Designing an antibody Fv against a YaiI/YqxD family protein

The target is a YaiI/YqxD family protein from Amphibacillus.

Target sequence: MLIYVDGDACPVVNEVIETAAQFSLKVVIVKSYAHYSITAYPEHVKEVYLDRSREAVDYRILSLMDKGDIVVTQDYGLAALVLQKSGHAISPRGFQYNQDNIERLLASRHQSAQIRRQGGRTKGPKPFSNTDKTQLIMQFTKLIQSL

Starting Fv, numbered sequentially along each chain: VH: QVQLQQSGADLVRPGASVKLSCTASGFTFTKSYIHWVKQRPEQGLEWIGRIDPRSGVTKYAPKFQDKATLTADTSSNTAYLQLSSLTSEDTAVYYCGRHPWFYSWGQGTTLTVSS VL: DIVMTQSQKLMSTSVGDRVSITCKASQIVYIRLAWYQQKPGQSPKPLIYLATVRQTGVPDRFTGSGSGTDFTLTINNVQSDDLADYFCLQYNMRTSTFGAGTKLELK

Predicted starting complex, target first:
Amino acid sequence: MLIYVDGDACPVVNEVIETAAQFSLKVVIVKSYAHYSITAYPEHVKEVYLDRSREAVDYRILSLMDKGDIVVTQDYGLAALVLQKSGHAISPRGFQYNQDNIERLLASRHQSAQIRRQGGRTKGPKPFSNTDKTQLIMQFTKLIQSL
Amino acid sequence: QVQLQQSGADLVRPGASVKLSCTASGFTFTKSYIHWVKQRPEQGLEWIGRIDPRSGVTKYAPKFQDKATLTADTSSNTAYLQLSSLTSEDTAVYYCGRHPWFYSWGQGTTLTVSS
Amino acid sequence: DIVMTQSQKLMSTSVGDRVSITCKASQIVYIRLAWYQQKPGQSPKPLIYLATVRQTGVPDRFTGSGSGTDFTLTINNVQSDDLADYFCLQYNMRTSTFGAGTKLELK
Repeated sequence: MLIYVDGDACPVVNEVIETAAQFSLKVVIVKSYAHYSITAYPEHVKEVYLDRSREAVDYRILSLMDKGDIVVTQDYGLAALVLQKSGHAISPRGFQYNQDNIERLLASRHQSAQIRRQGGRTKGPKPFSNTDKTQLIMQFTKLIQSL
Repeated sequence: QVQLQQSGADLVRPGASVKLSCTASGFTFTKSYIHWVKQRPEQGLEWIGRIDPRSGVTKYAPKFQDKATLTADTSSNTAYLQLSSLTSEDTAVYYCGRHPWFYSWGQGTTLTVSS
Repeated sequence: DIVMTQSQKLMSTSVGDRVSITCKASQIVYIRLAWYQQKPGQSPKPLIYLATVRQTGVPDRFTGSGSGTDFTLTINNVQSDDLADYFCLQYNMRTSTFGAGTKLELK
């Protein structure tokens, strides 16, 4: 079982790395060369850079993962595809995606995009707080324990 | 069931070295860190460090960096704590344990350092 | 290093009382905090992890609370079997550190 993270977008990479370490699980950070970093990650972390600067991180994660793997993402589209591949998906705020909720979440995304095209407003995401990180730690730990 | 079986009590002289053992069963040894803890009555519990049995990678508390050496043997499912240059301050009970915390601890090994 | 401070070393209580044992971290640890119970001659017994989650088999009169730096173990309806040492542990991936412990005794 491996854990995949979008290194370009995920706001809780450190919390994922720390939680995975407690279970001796490896983390794969997938990112573009635009986000190259000399950051020294722990030995249970592997970085994967995109072959081309225009390849989507989402498609690379899907190509690398196997069934039973965990993906941390706030993208409902990626989460849906992970679930179809018999993987597990959890948001950076600790919300676990499943077959029961994923269709509703995709419909909500479509409706929000339609409202914005019509000049309406939708509520944007909140900045990440210590409470959000605490919620991720709790829910991600529980997800791992259930597997 | 998960078990961590530790070696028996040991009596050693100051200046010597000792190697304490912790044999695991009931879980995949290479998929869990093994932690070591020292307990003296007056000083409570002190975390010594941890080892990843798969890679052999270790992490130590600063106090133990030059005192303790953690190793693991995956063929015998056994973790080891070696303590060097023993003094009376090394007299304690030593525990091995599995993290995250909700796993069990070994029964403890009493080490006595006496002239 | 993260220092874990249990400000009370000794607490005296009576059967049926409510007791609160505190633990303060020198740096934020979010909810990576555990509580242990230890009786003489025994290994530490796990009570609480993730600051608030009871370990299997732990009675619900034991309640963990707090996050960040300030944490509390509350024992409701103290029983004679609850007289022991109690200590906290922070367990981030860099290092782990214990509090010095709080002894709970009957008075």

Every structure here is computed, and every effect rests on how a structure prediction model rates the interface, not on a measurement.

The first variant makes two swaps in light-chain loop CDR-L3, N to K at position L:92 and R to F at position L:94 (binder residues carry H: or L:, target residues no prefix). Neither original residue holds a steady contact with the target. Predicted affinity is higher, and this variant becomes the parent, the design on which further swaps are made. L:K92 now rests against E18 and L:F94 against P42, while H:Y33 gains a contact with S24. A positive side chain suits a glutamate and an aromatic ring suits a proline, so either swap or both may be responsible.

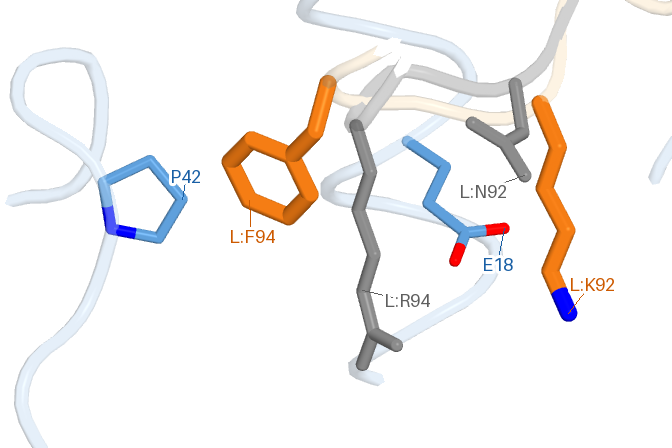
The swaps N to K at L:92 and R to F at L:94 beside E18 and P42, with old side chains gray, new ones orange and target residues blue. These views use one predicted model apiece and draw its polar contacts as dashes; the discussion ignores those that don't recur across predictions.

In CDR-L1, the next swap is I to G at position L:28, where the isoleucine only grazes N130. Predicted affinity is lower, so the parent stays. Glycine makes no lasting contact, neighboring L:Y30 trades its packing on N130 for hydrogen bonds to the N130 backbone and T134, and L:K92 leaves E18. Since so little direct contact is removed, the cost may come from a looser or rearranged loop.

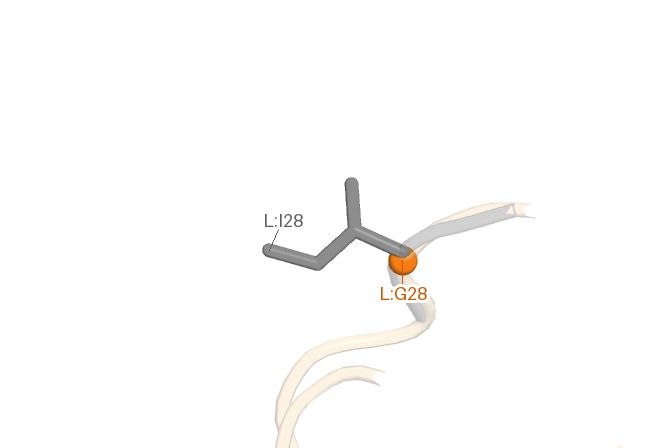
The I to G swap at L:28, with the parent laid onto the variant's pose and no target residue near enough to draw.

Further along that loop comes R to G at position L:32. The arginine forms a salt bridge with E18, hydrogen bonds to T19, Q22 and the backbone of E15, and lies against E18 and I137. This variant has far lower predicted affinity and is dropped. The model can no longer place the binder with confidence, so new contacts cannot be read. Arginine's long stem and charged tip probably anchor the loop across the target's helices, and glycine supplies neither.

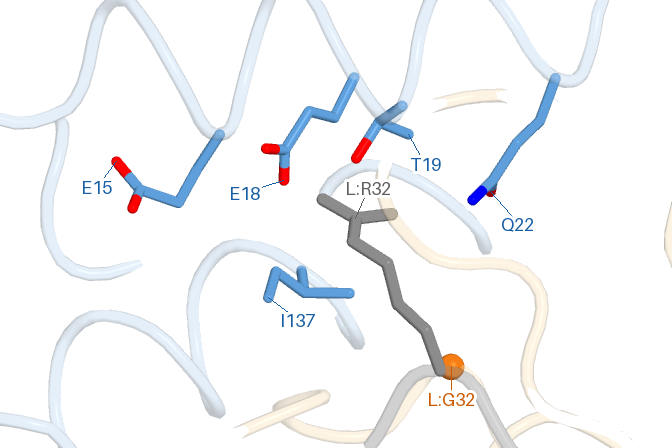
The R to G swap at L:32, with the variant laid onto the parent's pose near E15, E18, T19, Q22 and I137.

In CDR-H3, F to L at position H:102 replaces a ring that touches F23. Predicted affinity is about the same, and the parent keeps its phenylalanine. Leucine finds no regular partner on the target, which suggests that this aromatic contact contributes little.

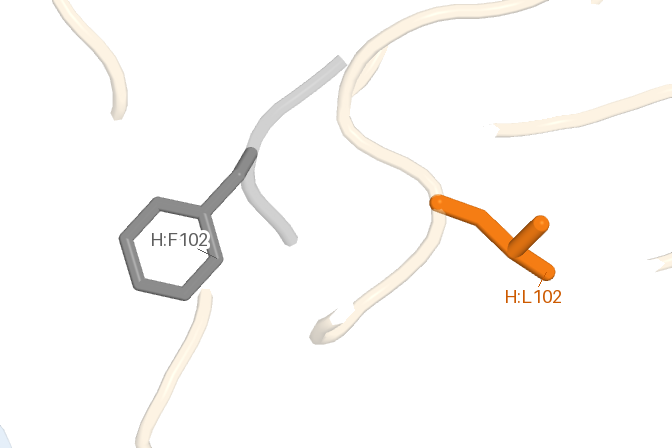
The F to L swap at H:102, with the parent laid onto the variant's pose and no target residue within drawing range.

The swap M to T at position L:93 shortens a CDR-L3 side chain that leans on E18. It leaves predicted affinity essentially unchanged and is not carried forward. Threonine has no persistent contact, and the packing of L:K92 on E18 and of L:F94 on P42 also disappears. The methionine seems dispensable, though the contacts do not explain why the neighboring losses are tolerated.

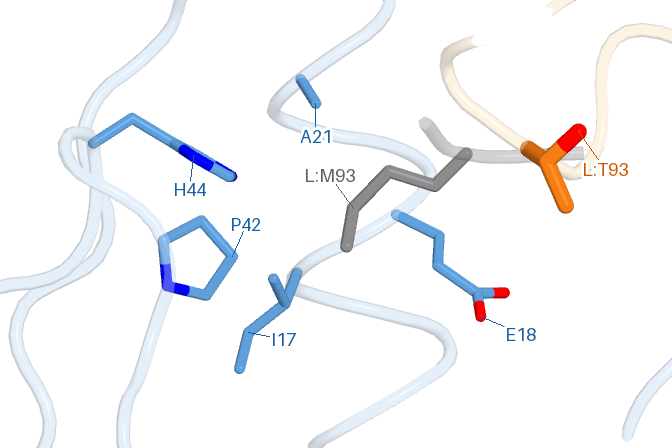
The M to T swap at L:93, shown with I17, E18, A21, P42 and H44.

In CDR-L2, V to W at position L:53 changes a residue that sits against M138 on a target helix. Predicted affinity is much lower, and valine is retained. No reliable pose emerges for the complex. Both side chains are hydrophobic, so size is the likely trouble: a space that fits valine may have no room for tryptophan's rigid double ring.

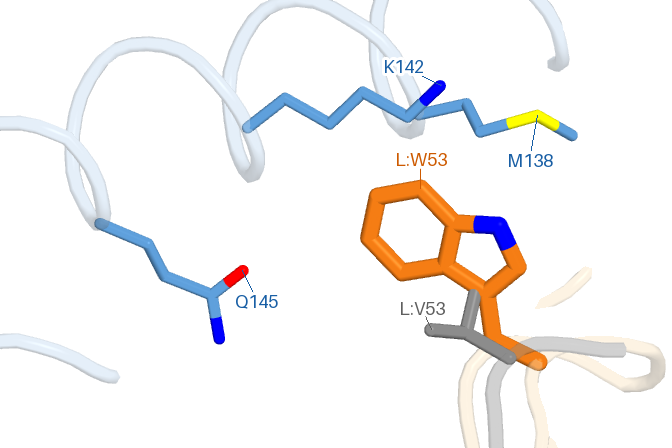
The V to W swap at L:53, shown with M138, K142 and Q145.

Back in CDR-H3, the swap is H to Q at position H:99, whose histidine lies against Q22. The result is higher predicted affinity and a new parent. Glutamine keeps that contact and adds hydrogen bonds to the backbone of A21 and Q22. Nearby, H:P100 reaches F23, while H:Y33 lets go of A21. Backbone carbonyls near the end of a helix are often free to accept hydrogen bonds, and a flexible amide may fit among them more easily than a ring does.

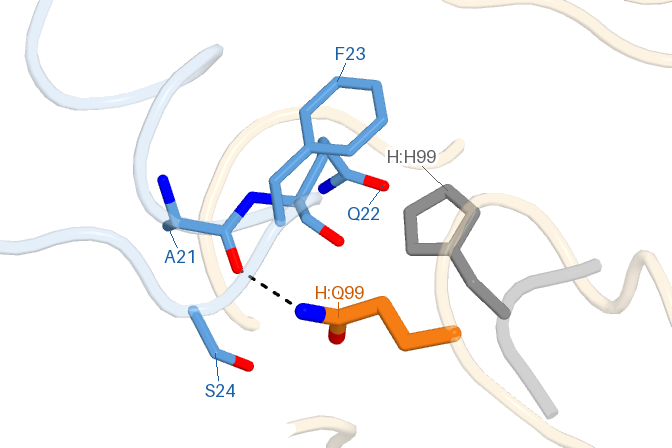
The H to Q swap at H:99, beside A21, Q22, F23 and S24.

At the same site, Q to Y at position H:99 exchanges that glutamine, with its backbone bonds and Q22 contact, for a large aromatic residue. Predicted affinity comes out lower, so glutamine stays. Tyrosine presses on Q22 and F23 but makes no such bonds, and added contacts from H:Y33, H:W101 and L:R32 do not make up the difference. Taken with histidine, this suggests that rings fit the site poorly.

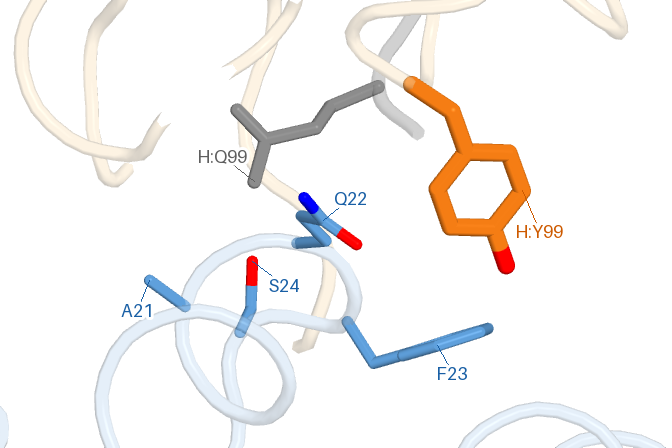
The Q to Y swap at H:99, beside A21, Q22, F23 and S24.

The swap V to F at position H:57 enlarges a CDR-H2 residue that touches E43 in a target loop. There is no appreciable change in predicted affinity, and the parent stands. Phenylalanine touches the same glutamate and nothing more. There is apparently room for a ring here, but a charged loop residue offers it little hydrophobic surface.

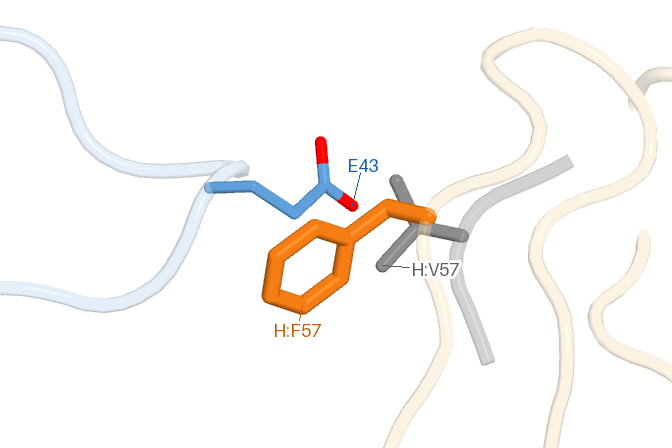
The V to F swap at H:57, next to E43.

Returning to CDR-L3, M to G at position L:93 removes the side chain that rests on E18. Predicted affinity is higher, and the variant takes over as parent. The glycine's backbone hydrogen bonds to E18, L:F94 also settles against E18, and L:I28 closes on N130. In exchange, L:Y91 loses its backbone bond to Q22 and L:K92 its packing on E18. Because threonine brings no gain here, shortening alone seems insufficient. Glycine's flexibility or lack of a side chain probably lets the main chain approach the glutamate.

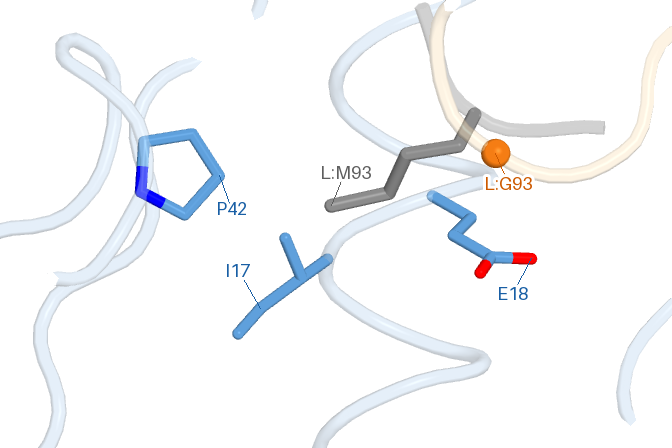
The M to G swap at L:93, shown with I17, E18 and P42.

Another variant pairs V to K at position H:57 with Y to Q at position L:49. The valine contacts E43, and the tyrosine, a framework residue, both lies against Q145 and hydrogen bonds to it. Together the swaps give lower predicted affinity, and neither is kept. Lysine touches E43 without forming a salt bridge, glutamine scarcely reaches Q145, and the bond from L:G93 to E18 is lost. Losing the tyrosine's hold is a plausible cause, but neither swap is tested alone.

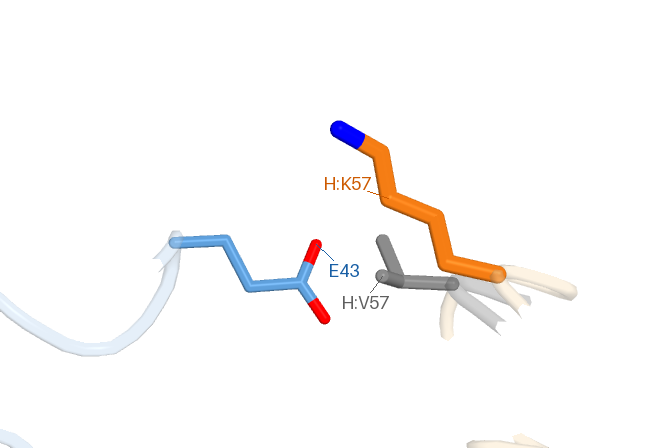
The V to K swap at H:57, next to E43.

In CDR-L1, I to Y at position L:31 alters a residue nestled among T134, I137 and M138. Predicted affinity is far lower than the parent's, and the swap is discarded. The model finds no convincing placement for this binder. Isoleucine probably matches this largely nonpolar patch of helix closely, whereas the longer tyrosine with its polar tip may force the surfaces apart.

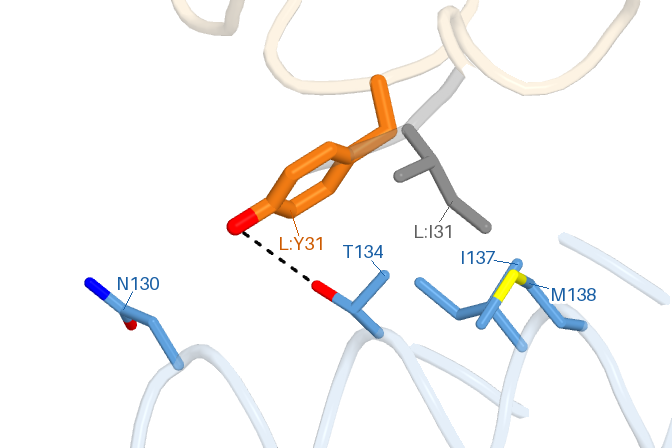
The I to Y swap at L:31, shown with N130, T134, I137 and M138.

The swap Q to T at position H:99 puts a short polar residue in place of the glutamine that contacts Q22 and bonds to the backbone of A21 and Q22. Predicted affinity holds about level, and glutamine remains in the parent. Threonine keeps only the packing on Q22, but the backbones of H:S32 and H:W101 now bond to S24 and Q22 respectively, and H:Y33 regains A21. Glutamine's own bonds thus appear replaceable, perhaps because a small residue lets its neighbors move in.

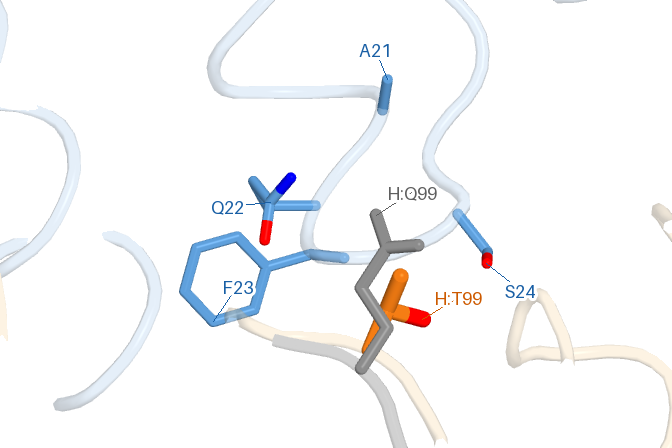
The Q to T swap at H:99, beside A21, Q22, F23 and S24.

In CDR-H1, the swap is Y to V at position H:33, where the current parent's tyrosine hydrogen bonds to E43. The variant's predicted affinity is similar, and it is not adopted. Valine merely brushes S24, and L:F94 slips off E18. The bond to E43 seems worth little, possibly because water can serve a loop glutamate just as well.

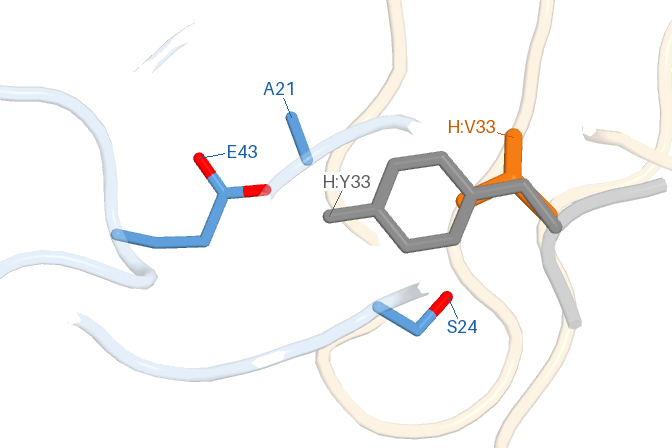
The Y to V swap at H:33, shown with A21, S24 and E43.

The swap R to K at position L:32 exchanges one positive side chain for another. In this parent, arginine makes its salt bridge with E18, bonds to T19 and the E15 backbone, and lies along E18 and I137. With lysine, predicted affinity is lower, so arginine stays. Lysine preserves the T19 bond and I137 contact but loses E15 and E18. The L:G93 bond to E18 also goes, although L:Y91 recovers its bond to Q22. Charge alone appears insufficient, probably because arginine's broad guanidinium group can reach several partners at once.

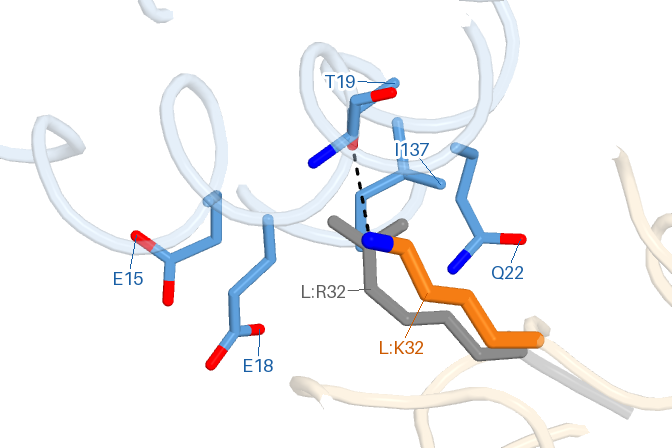
The R to K swap at L:32, among E15, E18, T19, Q22 and I137.

A heavy-chain variant combines Y to H at position H:33 with D to H at position H:52. The tyrosine bonds to E43, while the aspartate holds its negative charge close to that same glutamate. Predicted affinity hardly moves, and the parent is unchanged. H:H33 hydrogen bonds to S24, which H:H52 only just reaches. Relief of repulsion may offset the lost bond, or this region may simply matter little.

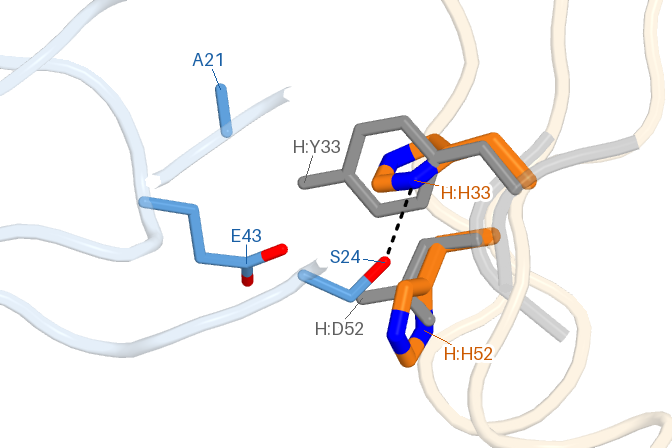
The swaps Y to H at H:33 and D to H at H:52, shown with A21, S24 and E43.

On the light chain, R to N at position L:32 is joined by G to T at position L:93. The arginine engages E15, E18, T19 and I137, and the glycine's backbone bonds to E18. Lower predicted affinity follows, and the pair is set aside. Asparagine bonds only to Q22, and threonine has no stable contact. L:F94 leaves E18, though L:K92 returns to it and L:Y91 again bonds to Q22. A weakened hold on E18 is the likely cause, but the loss cannot be divided between the swaps.

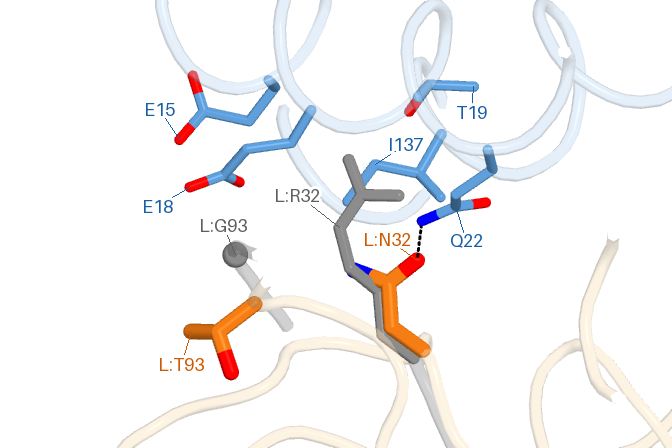
The swaps R to N at L:32 and G to T at L:93, among E15, E18, T19, Q22 and I137.

The best design overall carries H to Q at position H:99, N to K at position L:92, M to G at position L:93 and R to F at position L:94. Its predicted affinity is far higher than that of the starting Fv, and its interface is modelled with confidence.

Final sequence: VH: QVQLQQSGADLVRPGASVKLSCTASGFTFTKSYIHWVKQRPEQGLEWIGRIDPRSGVTKYAPKFQDKATLTADTSSNTAYLQLSSLTSEDTAVYYCGRQPWFYSWGQGTTLTVSS VL: DIVMTQSQKLMSTSVGDRVSITCKASQIVYIRLAWYQQKPGQSPKPLIYLATVRQTGVPDRFTGSGSGTDFTLTINNVQSDDLADYFCLQYKGFTSTFGAGTKLELK

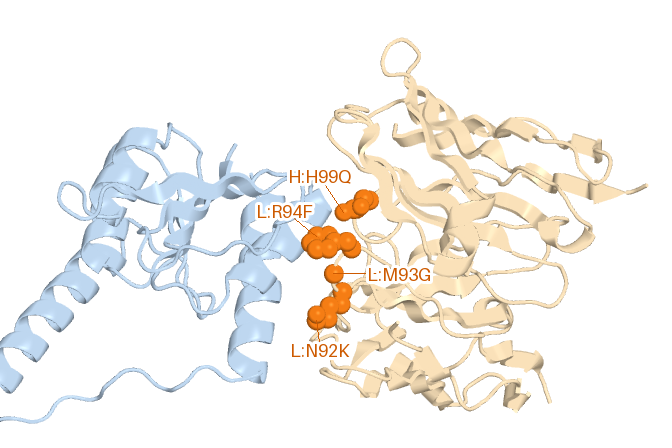
The whole final complex, with the target pale blue, the binder pale orange and side chains that differ from the start as orange spheres.

Against this target, the predictions favor a light chain that surrounds E18. Arginine is preferred at L:32, where even lysine falls short. Glycine at L:93 offers its backbone to E18, flanked in the final model by L:K92, which forms a salt bridge with E18, and L:F94, which lies against I17, E18, A21, P42 and H44. The benefit of those flanking residues is predicted only as a pair.

Along the helix from T134 to Q145, the predictions favor compact branched hydrophobic residues, isoleucine at L:31 and valine at L:53, and probably tyrosine at L:49. At H:99, facing Q22, they favor a polar side chain without a ring, either glutamine or threonine. Positions H:33, H:52, H:57 and H:102 appear more tolerant, but none of the swaps tried there raises predicted affinity. The changes to avoid are large aromatics at L:31, L:53 and H:99, glycine at L:28, and removal of the arginine at L:32.